A binder for this site on UPF0250 protein DEO41_00825, from Betaproteobacteria, faces a problem of mixed chemistry. Aliphatic and aromatic side chains from strands and helices lie among lysines, glutamates and backbone polar groups. Covering nonpolar surface releases water favorably, whereas covering a polar group is costly unless it receives a new partner.

Target sequence: MDSPQTQKTEGIEYPISFPIKVIGHSTPQFEEDVLKILRKHAPDVDDHEVTTSMSNNKTYVSLTCTFCAESLSHLETIYAELKASPSVSIVL

Starting nanobody (VHH): QVQLQESGGGLVQAGGSLRLSCAASGSIVGVAITTWYRQAPGKQREWVATMAPLGDTYYASSVEGRFTLSRDNAKNTVYLQMNSLKPEDTAVYYCNLEYGTRDYWGQGTQVTVSS

In silico complex, binder last:
């Protein structure tokens, strides 16, 4: 039985340029861990598609990385692996 | 250019409900981060709730259990259902859409909760 969650993808045509935002504690491992996951599933991500910002007190870091999302399933896989990483607090 | 229009604000008695809408002029809602903020007179703007593009939702502790985010991608609209309203919820509510480095704001809608 194929029952995809079409409501989340209604009005979206793939492939699409997707700027995923990942938040975690400011550690040396955070960016490395995130990029490893992203490149595993989107190997054409390059360094120019990565933006980093820090919270006012420098406790948290936000990484925005733009990649080509090929399907909802592609996005869901990336979200799930990022959420499972101990380096990651929130995936937006 | 994306334009945002908030609506659904008004005057309501404590314990009542309102549904706020944030309508976007383009097909961005399904791929943007959506955040509601509020600002009461003389106070700093306060984060209320955030919805990720894939639908995960996050709420400030002061509203969790009472407020619910939802969206209709076909209408390019995000909703904030506000139940069990309290006088301290009185504020101008602002919708924000974030897509990469681009950031879009509406003009706000007034919510007033009387005791």
């Amino acid at each position: 039985m194929d029952s995809p969650q079409t409501q989340k993808t209604e009005g979206i045509e793939y492939p699409i340029s997707f700027p995923i935002k990942v938040i975690g504690h400011s550690t040396p491992q955070f960016e490395e861990d995130v990029l490893k996951i992203l490149r595993k599933h989107a190997p054409d991500v390059d360094d120019h598609e990565v933006t980093t910002s820090m919270s006012n007190n420098k406790t948290y870091v936000s990484l925005t990385c733009t990649f080509c999302a090929e399907s909802l399933s592609h996005l869901e896989t990336i979200y799930a692996e990022l959420k499972a990483s101990p380096s990651v607090s929130i995936v937006l | 250019q994306v334009q945002l229009q908030e609506s659904g604000g008004g005057l309501v008695q404590a314990g009542g409900s309102l549904r706020l809408s944030c309508a976007a002029s383009g097909s961005i809602v399904g791929v943007a981060i959506t955040t509601w903020y509020r600002q009461a007179p003389g106070k700093q703007r306060e984060w209320v709730a955030t919805m990720a593009p894939l639908g995960d939702t996050y709420y400030a502790s002061s509203v969790e259990g009472r407020f619910t985010l939802s969206r209709d991608n076909a209408k390019n609209t995000v909703y904030l259902q506000m139940n069990s309203l309290k006088p301290e919820d009185t504020a101008v509510y602002y919708c924000n859409l974030e897509y990469g480095t681009r950031d879009y704001w509406g003009q706000g809608t007034q919510v007033t909760v009387s005791s």

All structures and outcomes here are computed predictions, not measurements, and real binding may differ. Numbering is sequential along each chain rather than by an antibody scheme. Each round mutates the best design so far and is compared with it; mutations carry forward only where stated.

## Round 1

The mutations are L to I at position 54 and Y to W at 58 in CDR2, and G to S at 100 in CDR3. L54 lies against target helix residues L75, E76 and Y79, Y58 covers target I90 and L92, and G100 grazes target P19. Predicted binding is essentially unchanged. The pose shifts, and gains such as S100 against target P19 may offset losses at target E76 and I12.

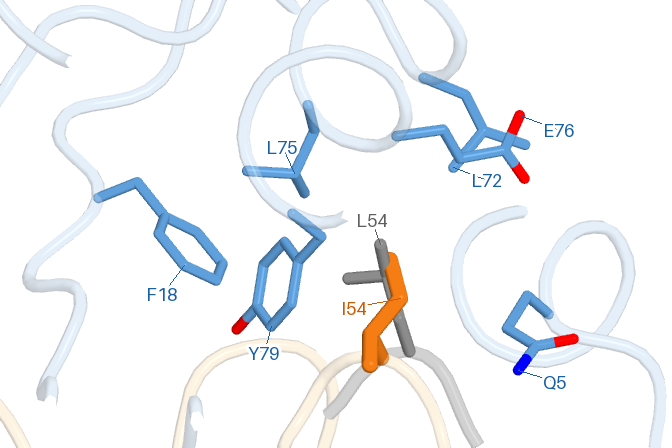
L to I at position 54, old side chain gray and new orange, with target L75, E76 and Y79 in blue. Only one of the repeated predictions is pictured each time, with dashes for its possible hydrogen bonds; some don't hold up in repeat predictions, and the text doesn't count them.

## Round 2

CDR2 receives P to Y at position 53, L to I at 54 and D to S at 56. Flanking L54 and its helix contacts, P53 touches target F18 and L92, and D56 forms a salt bridge with target K83. The variant comes out far behind in the prediction, with no reliable pose to reveal why.

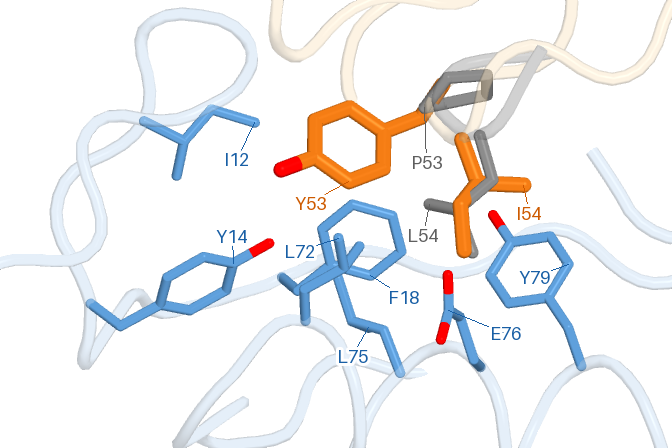
P to Y at position 53 and L to I at 54, near target F18 and Y79.

## Round 3

In CDR1, G to F at position 30 and V to L at 31 accompany Y to F at 58. V31 rests on target I12, which G30 only brushes, and Y58 covers target I90 and L92. The set is predicted to strengthen binding and is kept. L31 reaches target I12, I16 and F18, F58 preserves the tyrosine's contacts, and F30 finds no steady partner. Leucine's longer nonpolar reach may contribute, though it is not tested alone.

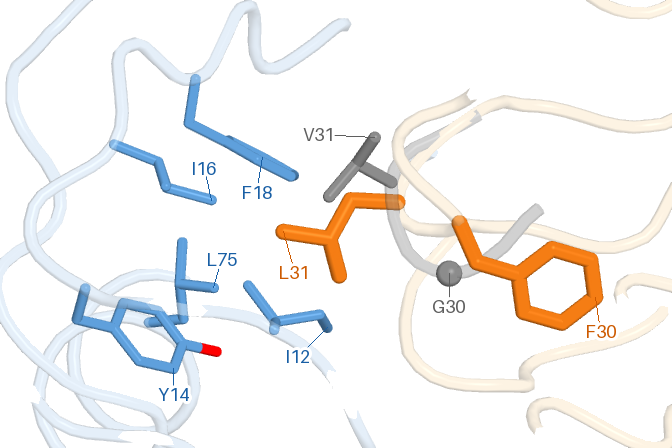
V to L at position 31 and G to F at 30, near target I12, I16 and F18.

## Round 4

This round combines F to G at position 30, L to A at 31 and G to N at 100. Of the three, only L31 has firm contacts, with target I12, I16 and F18. Predicted binding is greatly reduced, and placement becomes uncertain. Alanine may be too short for that patch.

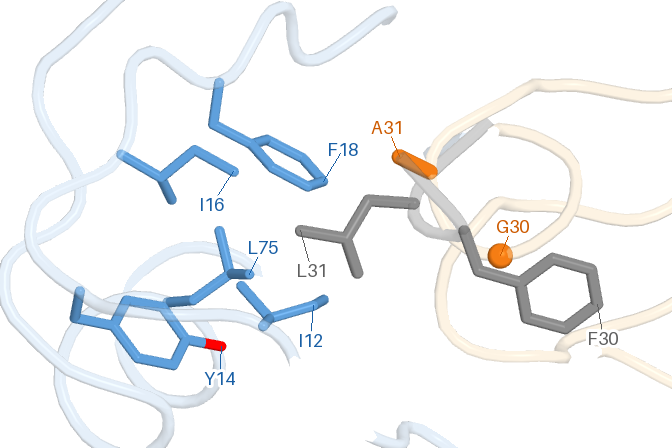
L to A at position 31 and F to G at 30, near target I12 and F18.

## Round 5

The sole mutation is G to Q at position 100, where glycine scarcely meets target P19. It is predicted to improve binding and carries forward. Q100 hydrogen-bonds to the target S17 backbone, replacing binder Y99 in that role, while F30 gains target E10 and L72. The benefit may reflect both the amide's reach and this wider rearrangement.

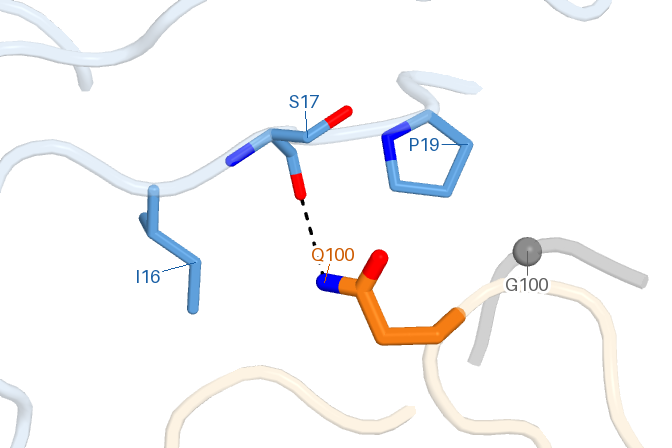
G to Q at position 100 near target S17 and P19, with the old binder overlaid on the new pose.

## Round 6

D to W at position 56 replaces the salt-bridge partner of target K83. This is predicted to be strongly deleterious. W56 leans on target Y79, and the pose shifts. An aromatic contact apparently cannot repay the lost charge pair and the cost of accommodating a large ring.

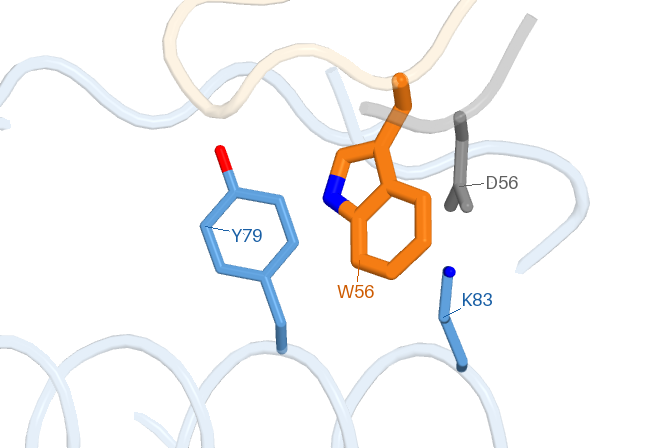
D to W at position 56, near target Y79 and K83.

## Round 7

The mutations are S to V at position 27, F to L at 30 and T to L at 101. In CDR1, S27 touches target G11 and F30 target E10 and L72; in CDR3, T101 touches target P19. The variant comes out ahead in the prediction and becomes the best design so far. V27 has no steady contact, L30 and L101 retain target E10 and P19 respectively, and I28 settles onto target I12. Better nonpolar fit is plausible, but no single mutation can be credited.

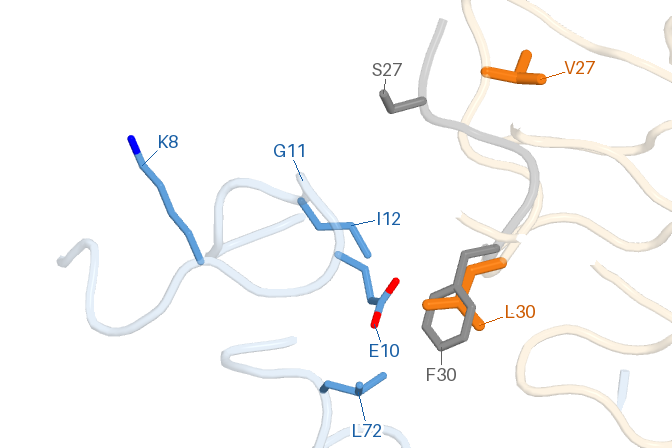
F to L at position 30 and S to V at 27, near target E10, G11 and L72.

## Round 8

I to E at position 33 and A to M at 52 alter two neighbors of target L92, while D to Y at 56 alters the partner of target K83. Together they are predicted to weaken binding severely. No dependable pose emerges; charge beside a leucine, crowding and the missing salt bridge are all possible causes.

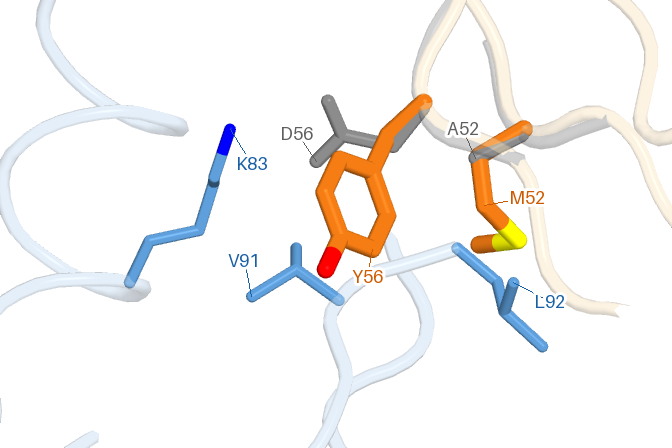
D to Y at position 56 and A to M at 52, overlaid on the earlier pose near target K83 and L92.

## Round 9

L to I at position 31, F to Y at 58 and Q to N at 100 change residues that meet target I12 and F18, I90 and L92, and S17, respectively. The set is predicted to be roughly neutral. I31 keeps only target I12, Y58 preserves the ring's contacts, and N100 loses the backbone hydrogen bond. L30 gains target L72, perhaps compensating.

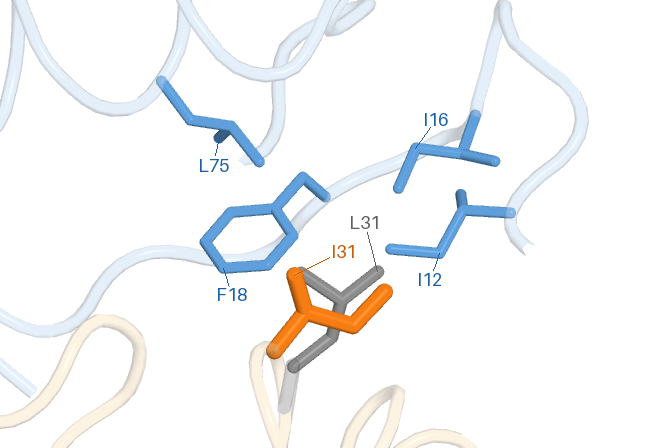
L to I at position 31, near target I12 and F18.

## Round 10

L to Y at positions 30 and 101 joins E to Q at 98. The leucines contact target E10 and P19, and E98 in CDR3 pairs with target K21. Predicted binding is sharply reduced. Y30 meets target G11, Y101 leaves target P19, and Q98 hardly reaches the lysine. The lost salt bridge is one likely contributor.

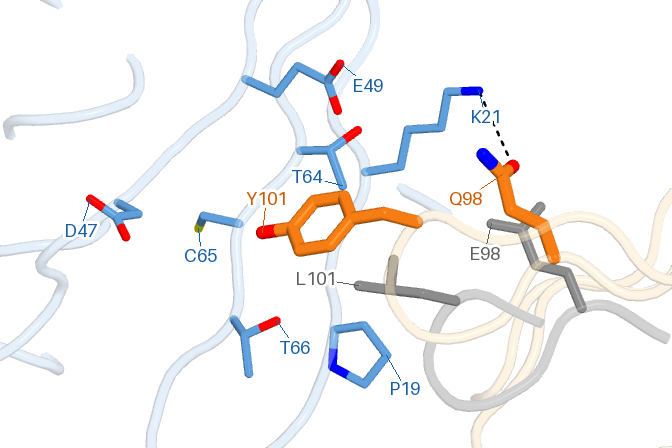
L to Y at position 101 and E to Q at 98, near target P19 and K21.

## Round 11

P to N at position 53 changes a residue seated against target F18 and L92. It is predicted to impair binding greatly. N53 hydrogen-bonds to target Y79 and the P19 backbone but leaves target L92, while binder Q100 and L101 lose their contacts. The new bonds may not repay desolvating an amide and giving up proline's rigidity.

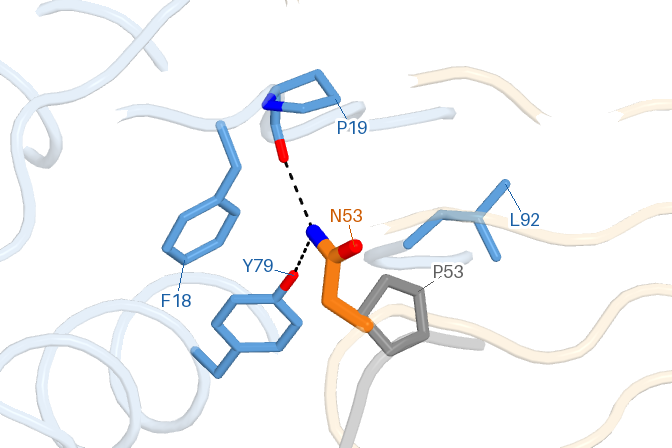
P to N at position 53, near target F18, P19, Y79 and L92.

## Round 12

Here I to M at position 28 accompanies L to I at 31 and L to V at 101. The old residues cover target I12, F18 and P19 between them. In the prediction, the variant comes out far behind. The pose shifts, with M28 and I31 off target I12 and V101 on target T51 and T64. Shape seems to matter even among nonpolar side chains.

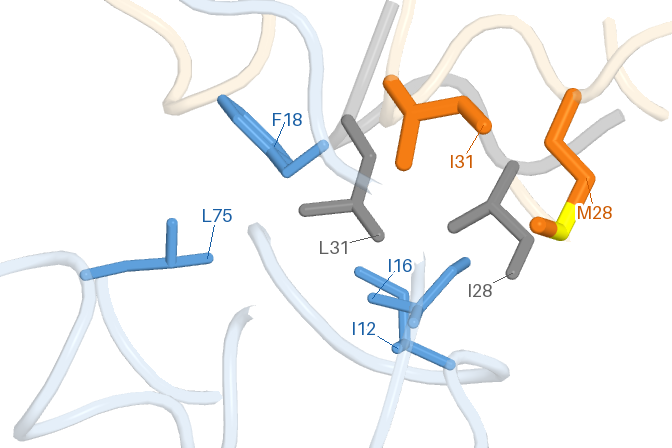
L to I at position 31 and I to M at 28, near target I12 and I16.

## Round 13

L31, which lies on target I12 and F18, is mutated alone: L to D at position 31. Predicted binding is much reduced, with no trustworthy pose. This nonpolar patch probably offers a carboxylate nothing to replace its water.

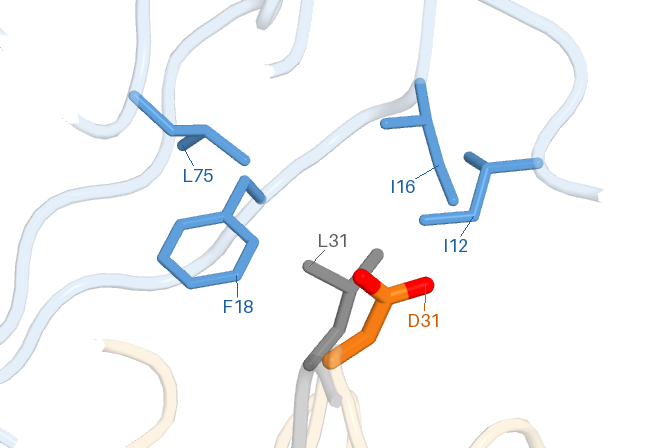
L to D at position 31, overlaid on the earlier pose near target I12 and F18.

## Round 14

The mutations are L to R at position 31, T to Y at 50 and F to K at 58. L31 contacts target I12 and F18, T50 skims target L92, and F58 covers target I90 and L92. They are predicted to be highly deleterious. The pose is unresolved, possibly because charges now face both nonpolar patches.

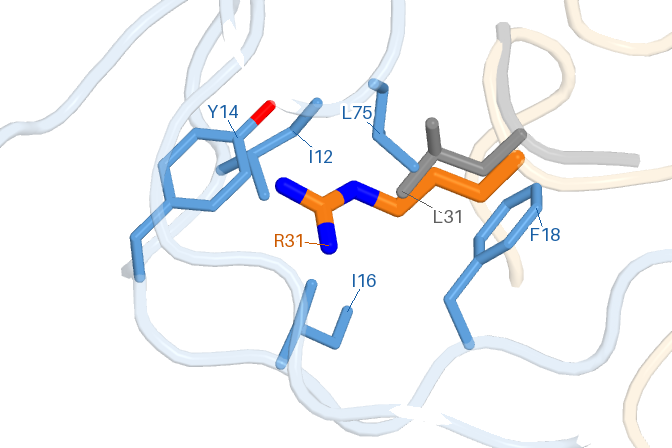
L to R at position 31, overlaid on the earlier pose near target I12 and F18.

## Round 15

I to V at position 28, P to F at 53 and F to E at 58 affect contacts with target I12, F18, I90 and L92. The combination is predicted to weaken binding markedly. F53 reaches target I20, L75 and Y79 as well as proline's partners, but L54 loses target L75 and E58 loses target L92. Crowding or the charge beside target I90 may outweigh the added packing.

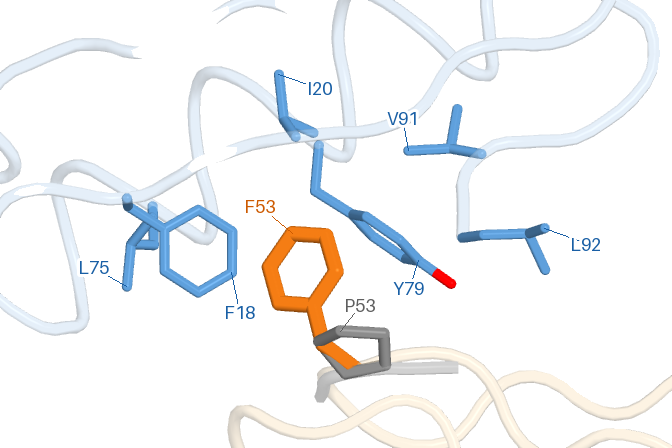
P to F at position 53, near target F18, I20, L75 and Y79.

## Round 16

L to W at positions 31 and 54 comes with A to F at 52. The leucines meet target I12 and F18 and the target helix, while A52 abuts target L92. A large reduction in binding is predicted. No pose is convincing, and the rings may simply be too bulky.

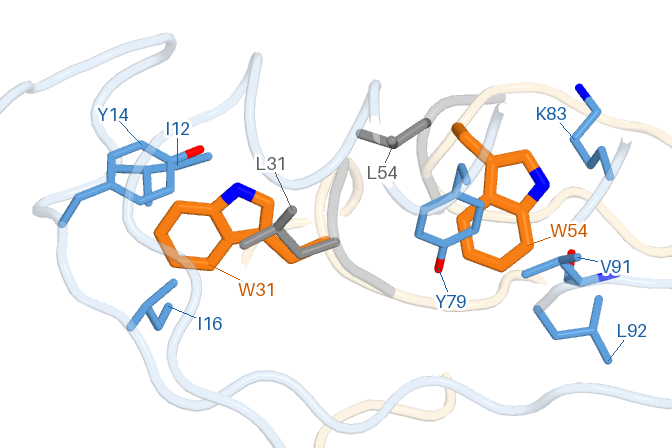
L to W at positions 54 and 31, overlaid on the earlier pose near target I12 and Y79.

## Round 17

V to S at position 27 joins L to V at 31 and Q to S at 100. V27 has no steady partner, L31 touches target I12 and F18, and Q100 bonds to target S17. These mutations are predicted to impair binding substantially. V31 keeps both contacts, but S100 trades the hydrogen bond for target P19. I28, P53 and L54 also lose contacts, suggesting a distributed cost.

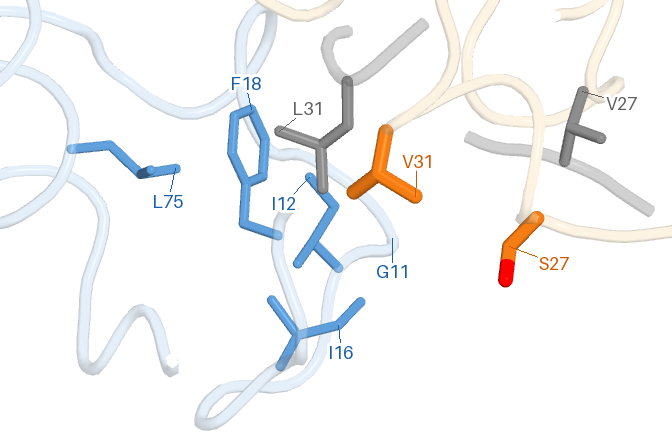
L to V at position 31 and V to S at 27, near target I12 and F18.

## What the target asks of a binder

The best design overall comes from round 7, includes the mutations retained from rounds 3 and 5, and is predicted to bind far better than the start, with a confidently modelled interface.

Final sequence: QVQLQESGGGLVQAGGSLRLSCAASGVIVLLAITTWYRQAPGKQREWVATMAPLGDTFYASSVEGRFTLSRDNAKNTVYLQMNSLKPEDTAVYYCNLEYQLRDYWGQGTQVTVSS

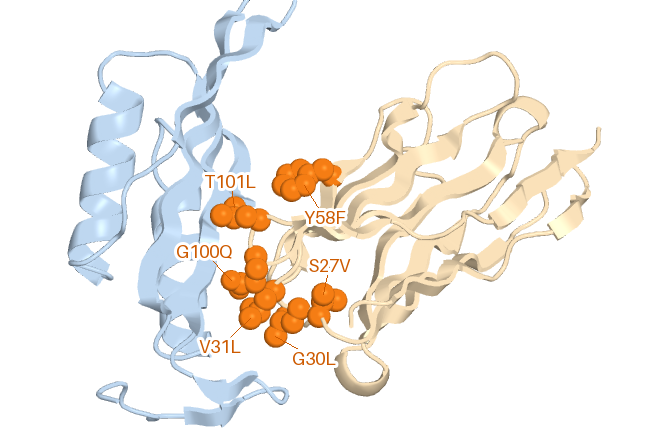
The final complex, with the target pale blue, the binder pale orange and side chains that differ from the start as orange spheres.

The predictions favor moderately sized nonpolar side chains over the target's hydrophobic surface: I28 and L31 around target I12 and F18, L54 on the helix, and L101 on target P19. Binder I33, A52 and P53 surround target L92, joined by an aromatic ring at 58, where some variation appears tolerated. They also favor acidic D56 and E98 opposite target K83 and K21, and Q100 at the target S17 backbone, although one neutral variant does without that bond.

Single mutations argue against aspartate at 31, asparagine at 53 and tryptophan at 56. Combined mutations suggest, less directly, avoiding other charges on the nonpolar patches and large rings at 52 to 54. Added contacts alone do not ensure better predicted binding, particularly when they displace existing ones.